# Fitting a nanobody to L-aspartate dehydrogenase

A protein surface that mixes oily side chains, charged groups and exposed backbone poses a chemical problem. Covering the oily parts is favorable, but every polar group that loses its water needs a new partner. The site considered here, on L-aspartate dehydrogenase from Acetobacteraceae, is such a surface, and the binder is a nanobody.

Target sequence: MTVKDLHLGLIGCGAMAATVGAALTAAGIRISRLSVLVRPGREAVAHTALAEWNIGDVLLTVVTRPEELIACKPDIVGECASQDAVASCVPPLLAAGIETVIASVGALANPDIFAAIAKAGPGKLHVASGAVAGMDGLEAARLSGLSEVVYTGRKPPSSWPGGGTDYSVIFEGSARQAALKFPKNANVAAAVALAGLGFDRTQVRLIADPACTNNIHEISFVAGCARGAFRMEGLPSPSNPKTSMTAGYSVANAVLNAVSPALQAV

Starting nanobody: EVQLVESGGGLVQPGRSLTLSCAASGFTANVLMMGWYRQAPGKQRELVAAIWLNTLIYADSVKGRFTISRDNAKNSIYLQMNSLRPEDTALYYCARHVFDGGIITIVWGQGTQVTVSS

Structure prediction before any mutation:
Amino acid sequence: MTVKDLHLGLIGCGAMAATVGAALTAAGIRISRLSVLVRPGREAVAHTALAEWNIGDVLLTVVTRPEELIACKPDIVGECASQDAVASCVPPLLAAGIETVIASVGALANPDIFAAIAKAGPGKLHVASGAVAGMDGLEAARLSGLSEVVYTGRKPPSSWPGGGTDYSVIFEGSARQAALKFPKNANVAAAVALAGLGFDRTQVRLIADPACTNNIHEISFVAGCARGAFRMEGLPSPSNPKTSMTAGYSVANAVLNAVSPALQAV
Amino acid sequence: EVQLVESGGGLVQPGRSLTLSCAASGFTANVLMMGWYRQAPGKQRELVAAIWLNTLIYADSVKGRFTISRDNAKNSIYLQMNSLRPEDTALYYCARHVFDGGIITIVWGQGTQVTVSS
């Protein structure tokens, strides 16, 4: 079987993006072209970072505007940057027919960003949710009627703004409020909201927990057909100890499913 | 498959009112947004009003004049358009956005024409 050559687009070139490249390569995808969108003035930093990636011989292009990324005609784009990058880059990609995976799912809690994405097409938007598993179970249970969905995110106190050493409840409220108030810390809650009861009815707790060394994501739900609970502890990225590797693998998995919907032995 | 059927468009004089209806048929899971878009001649399609996960959204140009509502029992949404202006002339589309299997998809209706002229 011939390995399919992939033209991968990436928005961002940090630890998450590096994980996506490595995971796809390890899964047997040949990345023949890589087009990376970074902010203006970040090109040299991007080239330096990308030179350290071990993804084989690849034709690398670094761009700074969404229209330049579109002109490269990538097969699929992974967003590995920010909610702001979703707002500015994703609608034009979808309008150009380019399939796009987002990791910064909390952007969809903003009605203006959602509306811009919602009118865009014909490209399809994929939502990465791999920082927490069990989303398929939640989606299935929803068909029997959901009465409660709770997401709890735990991180060491040093991982929250203001730092500190003590246990505290950083936030308790809706997934919408969490995504707007804590845009870097609520992407998993947003994914849970999309699969479950929506942004206003999904309950969220964000906790500074000194007993944690790693990020912990917990979902619980009550449905007509089942009660569910899932806990996932993310392991830190070797290149950035404060960043979990699971988000990057989630983006990579969504890319794999989009370009190879069936399991492939290579 | 979900199908969306719009009705209620027509020719009206400025200052008058219209109500648009959109009925959905078929099964719909995890609806993120139900709403109305419009496309005027030579313009891009724009959001007019939506019910987004229980939040009401209106374009600035229609705030205070248009009201979106829904009837879940009839699987329908409505757009009450008051104080119509010539610039409201457009093809009005009903749309639904769903989340299923990690993908957000959109279903469009065929559209209903609203023409505001004297």

All structures and outcomes below are computed predictions, and none has been measured in a lab.

Each variant makes one substitution in the parent, meaning the best nanobody so far. Numbering is sequential along each chain and follows no antibody scheme, and the CDRs are the nanobody's three binding loops. The starting design cannot be placed on the target with confidence.

## Positions across the three CDRs

Is predicted binding worse or better with F99→I, in CDR3?

Result: Worse, so the start remains the parent. A smaller, branched side chain replaces an aromatic ring, but neither design has a reliable placement, so contacts cannot explain the drop.

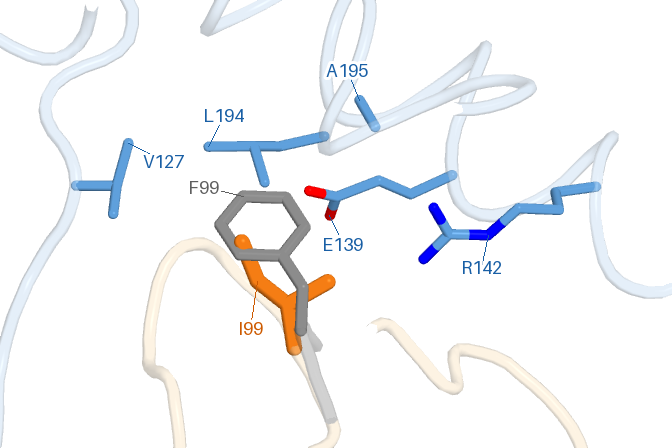
F99→I, with the old side chain in gray, the new one in orange and target residues V127, E139, L194 and A195 in blue. The close-ups each come from a single predicted structure, whose polar contacts are dashed; only those that persist from model to model count as bonds in the text.

Is N30→I, in CDR1, a safe change for binding or a cause for worry?

Result: A cause for worry, as binding is predicted to worsen. Trading a polar amide for a hydrocarbon leaves the placement uncertain, with no trustworthy contacts to interpret. N30 stays.

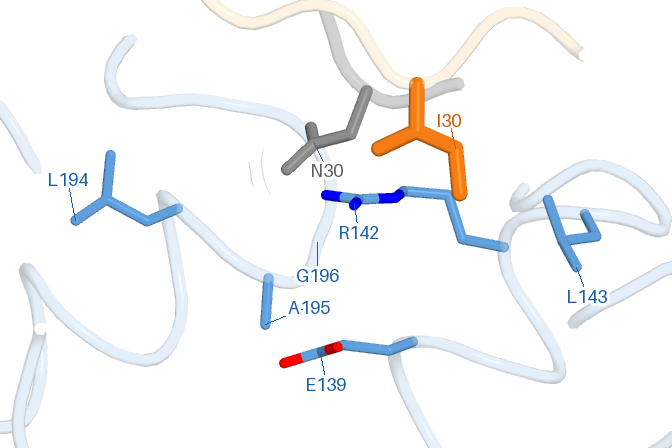
N30→I, shown with target residues R142, L194 and G196.

Is it true that L53→E, in CDR2, would leave binding unaffected?

Result: No, predicted binding rises sharply, and this variant becomes the parent. The nanobody now takes up a well-defined position. E53 forms a salt bridge with target R176, lies against G198 and F199, and hydrogen-bonds to the backbone of F199 and D200.

A carboxylate can pair with arginine and accept hydrogen bonds from backbone amides, which the leucine side chain cannot do. These gains apparently outweigh the nearby negative charge of target D200.

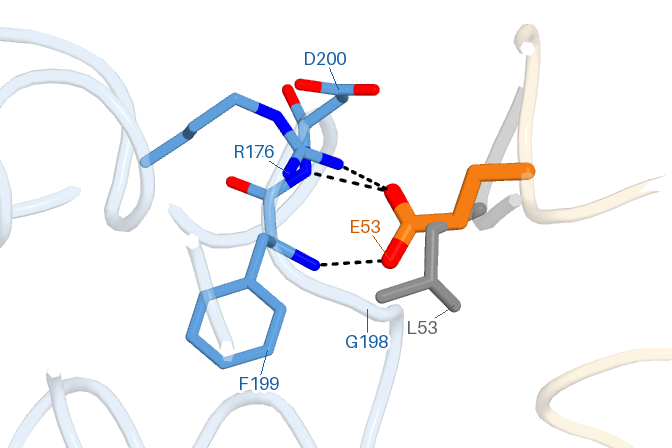
L53→E, shown with target residues R176, G198, F199 and D200.

Does F99→S make predicted binding worse or better?

Result: Far worse, and F99 stays. In the parent, its ring rests on a nonpolar patch formed by target V127, L194 and A195. Serine is probably too small and polar to cover that patch, and the nanobody loses its defined placement.

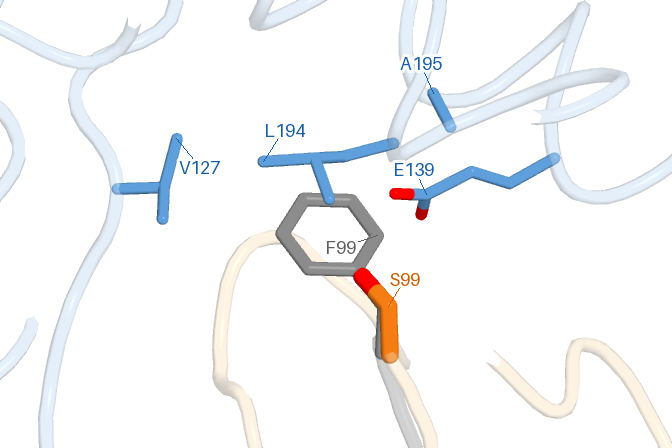
F99→S, shown with target residues V127, L194 and A195.

Should L32→Y, in CDR1, worry us or reassure us?

Result: It should worry us, since binding is predicted to weaken, and L32 is kept. The leucine sits against target F114 and L194, whereas tyrosine only grazes R142 and L143.

The change also spreads. Binder N30 loses its contacts with target R142 and L194, and binder W52 leaves A109. In return, binder T55 meets target P111, and the F99 backbone hydrogen-bonds to target R142. The larger ring may not fit where leucine does, forcing the interface to shift.

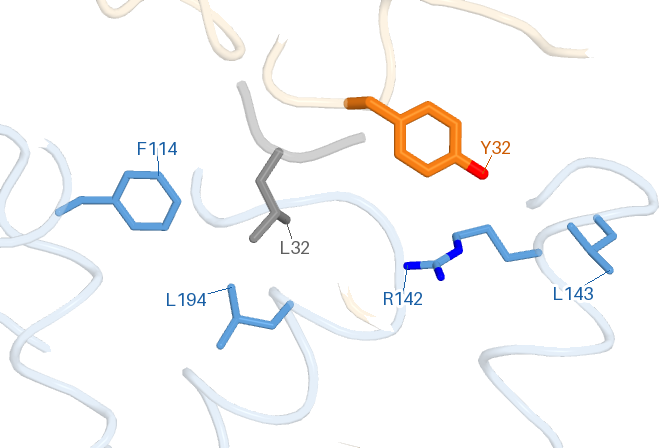
L32→Y, shown with target residues F114, R142, L143 and L194.

Would binding be unaffected by E53→Y?

Result: No, it is predicted to drop, so E53 stays. Tyrosine still lies against target G198 and F199, but the salt bridge to R176 and the hydrogen bonds to the target backbone are gone. Covering this spot seems to be worth less than satisfying its polar groups.

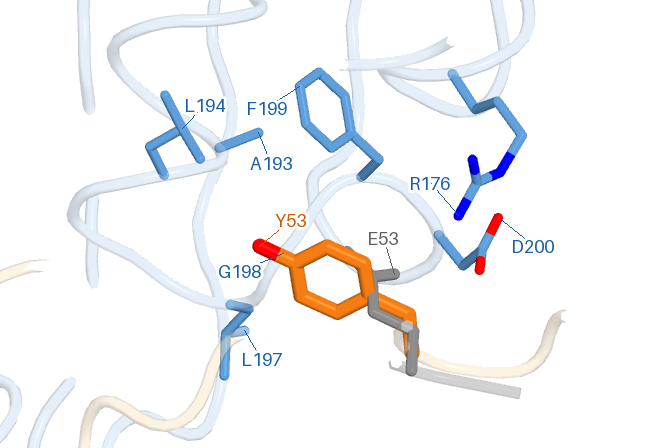
E53→Y, shown with target residues R176, G198, F199 and D200.

## Around target R142 and the L125–V127 strand

Is predicted binding worse or better with N30→T?

Result: Neither, and the parent is retained. N30 leans on target R142 and hydrogen-bonds to the backbone of L194. Threonine stays against R142 and hydrogen-bonds to that residue instead, while binder T55 gains contact with target P111. One small polar side chain appears able to stand in for another.

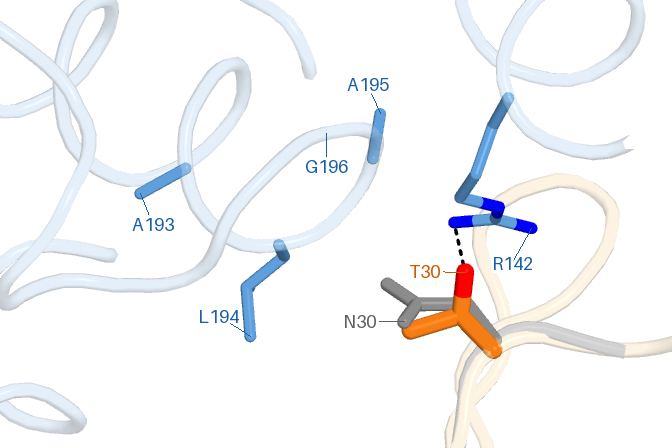
N30→T, shown with target residues R142 and L194.

Is I104→L, in CDR3, safe for binding, or is it a risk?

Result: It looks safe, with predicted binding about the same, and I104 stays. Both residues make a backbone-to-backbone hydrogen bond with target L125. The side chain's contact moves from target V127 to F114 and L125, plausibly an even exchange of nonpolar surface. Binder N30 also loses its contacts with target R142 and L194, at no evident net cost.

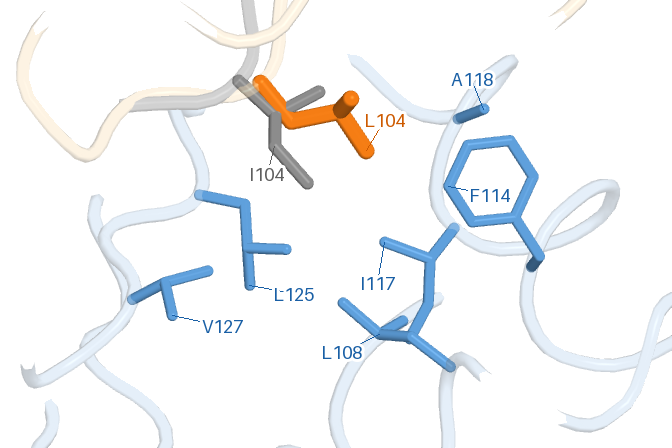
I104→L, shown with target residues F114, L125 and V127.

Is it true that N30→H would leave binding alone?

Result: Yes, predicted binding is essentially unaffected, and the parent stands. Histidine preserves the contact with target R142 and the hydrogen bond to the L194 backbone, and it also bonds to the backbone of G196. An added hydrogen bond may bring little when it merely replaces one with water.

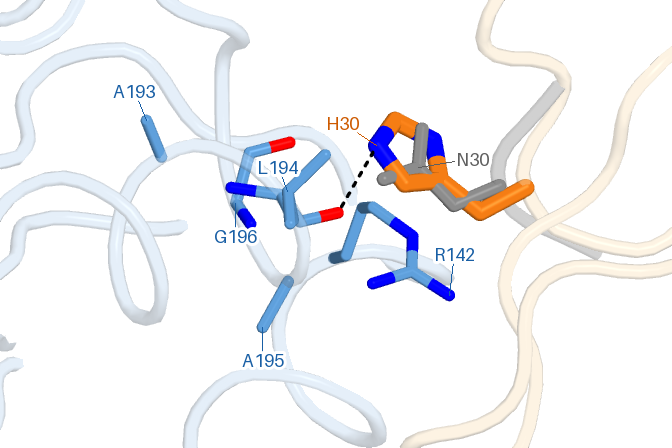
N30→H, shown with target residues R142, L194 and G196.

Does predicted binding get worse or better with F99→W?

Result: Neither, so F99 is kept. Tryptophan covers the same target residues, V127, L194 and A195, and reaches E139 with a hydrogen bond. Binder D100 also no longer sits near the like charge of E139. These extras bring no clear gain, which suggests that covering the nonpolar patch is this position's main job.

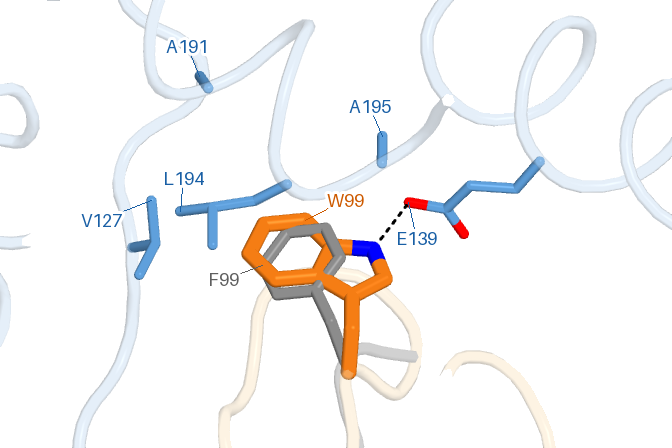
F99→W, shown with target residues V127, E139, L194 and A195.

## Where CDR2 and CDR3 meet the target

Is W52→K, in CDR2, something to welcome or to worry about?

Result: To worry about, because predicted binding falls steeply. W52 stays. Its broad ring system contacts target A109, N110, P111, F114 and R176, whereas the lysine variant cannot be reliably placed. A flexible, charged chain probably covers this surface poorly, and it may also be repelled by R176.

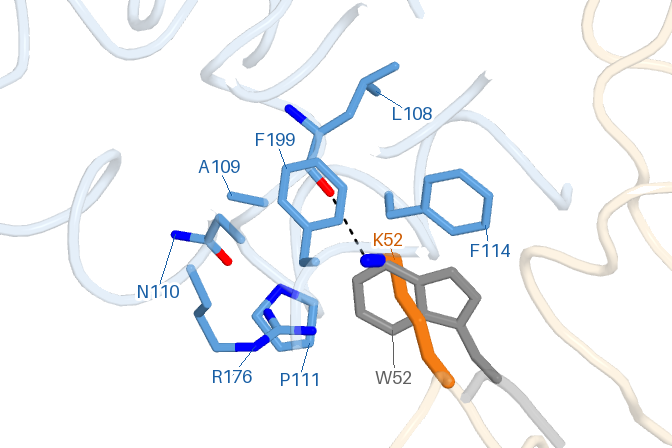
W52→K, shown with target residues A109, N110, P111, F114 and R176.

Would F99→K leave binding as it is?

Result: No, predicted binding drops sharply, and the parent is unchanged. Target E139 is nearby and might seem a partner for lysine, yet the nanobody no longer settles into a defined position. The likely cost is putting a charge where a ring covers target V127, L194 and A195.

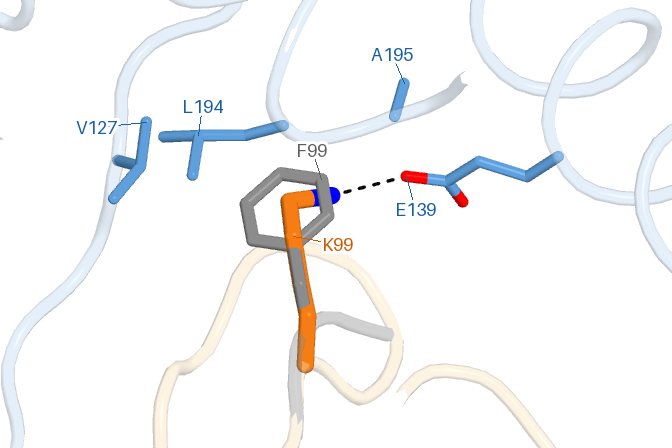
F99→K, shown with target residues V127, E139, L194 and A195.

Is predicted binding worse or better with G102→W, in CDR3?

Result: Better, and W102 joins E53 in the new parent. Glycine offers only a backbone-to-backbone hydrogen bond with target V127. Tryptophan keeps that bond, spreads over V127, S129, M135, E139 and A191, and hydrogen-bonds to E139. The gain probably comes from filling space that glycine leaves empty while preserving the backbone pairing.

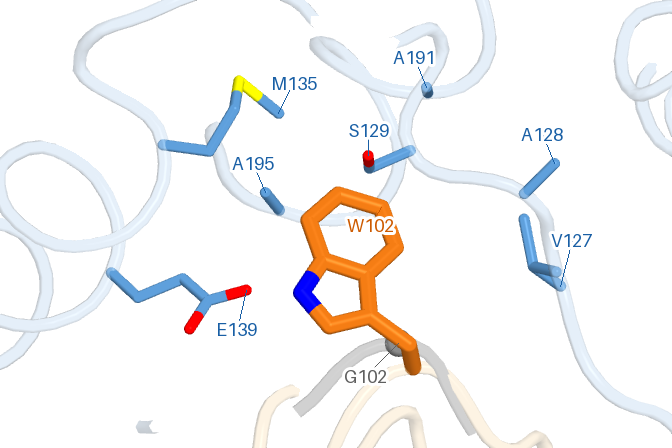
G102→W, shown with target residues V127, S129, M135, E139 and A191.

Can we be at ease about E53→V, or is binding at risk?

Result: It is at risk, with a large predicted loss, so E53 stays. Valine only brushes target L197 and G198, giving up the R176 salt bridge and the bonds to the F199 and D200 backbone. Over in CDR1, the T28 backbone also loses its hydrogen bond to target R142. Leucine, tyrosine and valine all rank below glutamate here, which points to the carboxylate as the useful feature.

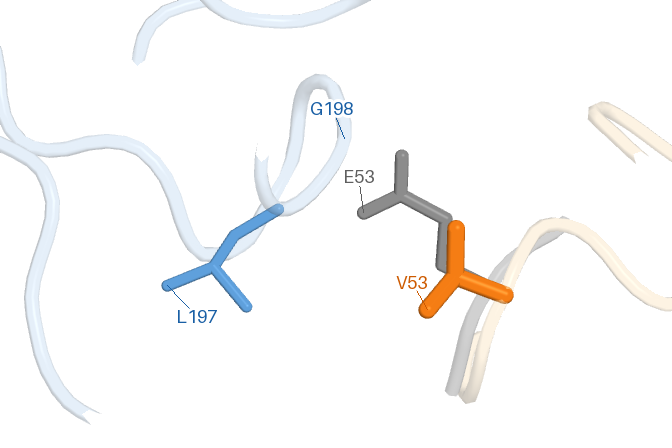
E53→V, with the old binder laid onto the new pose, shown with target residues L197 and G198.

Is it true that W52→Y would make no difference to binding?

Result: No, binding is predicted to rise, and this variant becomes the parent. Before the substitution, W52 touches target P111, F114, R176 and F199. Tyrosine gives up R176 and F199, keeps P111 and F114, and adds a hydrogen bond to the backbone of L108. A smaller ring with a well-placed polar group seems to suit this spot better than wider coverage does.

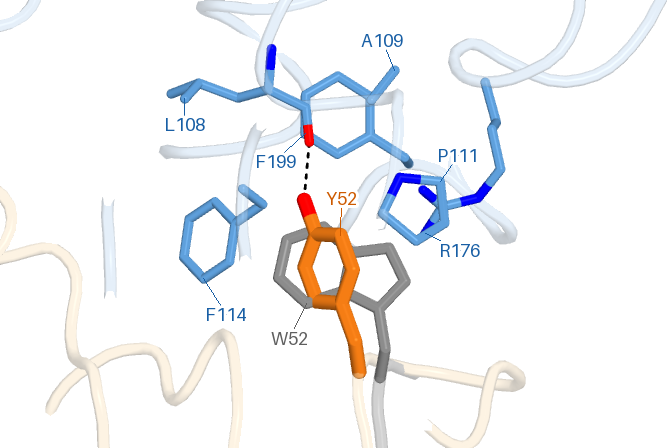
W52→Y, shown with target residues L108, P111, F114, R176 and F199.

Does F99→D make predicted binding worse or better?

Result: Far worse, and F99 is kept. Aspartate loses the contacts with target V127, L194 and A195 and brings a negative charge close to E139. Binder W102 gains contact with target L194, but that apparently cannot offset the lost packing and the likely repulsion.

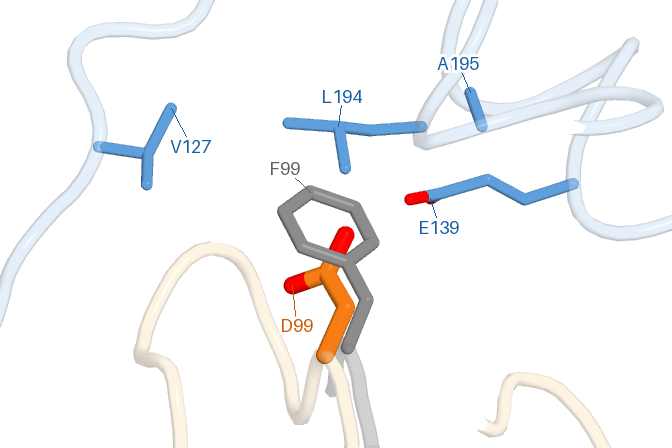
F99→D, shown with target residues V127, E139, L194 and A195.

## The whole interface

The best design in the series carries W52→Y + L53→E + G102→W. It ranks far above the start, and its interface is predicted with confidence.

Final nanobody: EVQLVESGGGLVQPGRSLTLSCAASGFTANVLMMGWYRQAPGKQRELVAAIYENTLIYADSVKGRFTISRDNAKNSIYLQMNSLRPEDTALYYCARHVFDGWIITIVWGQGTQVTVSS

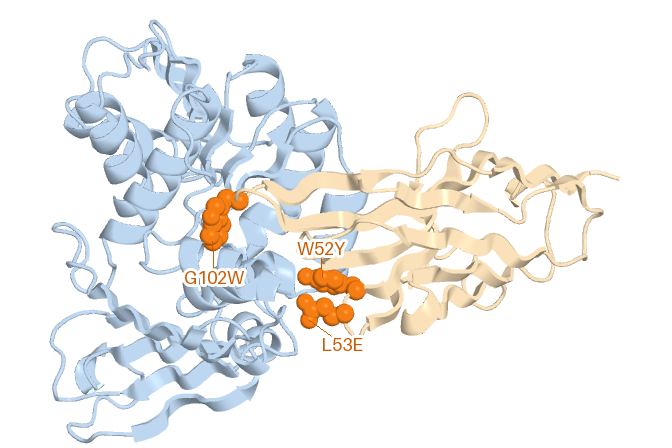
The final complex, with the target in pale blue, the binder in pale orange and the side chains that differ from the start as orange spheres.

So what does this target want from a binder? In CDR2, the predictions favor glutamate at position 53, where it pairs with target R176 and the backbone of F199 and D200. Beside it, position 52 does best with an aromatic ring against target P111 and F114, preferably tyrosine, which also bonds to the L108 backbone.

In CDR3, they favor phenylalanine or tryptophan at 99, over target V127, L194 and A195, and tryptophan at 102, reaching M135 and A191. The backbones of binder residues 102 and 104 pair with the target strand at V127 and L125, and either isoleucine or leucine serves at 104.

In CDR1, leucine suits position 32, against target F114 and L194. Position 30 is more forgiving, with polar asparagine, threonine and histidine ranking about equally.

The predictions argue against small, branched or charged replacements at 99, lysine at 52, uncharged hydrophobic side chains at 53, tyrosine at 32 and, on the limited evidence of a poorly placed design, isoleucine at 30.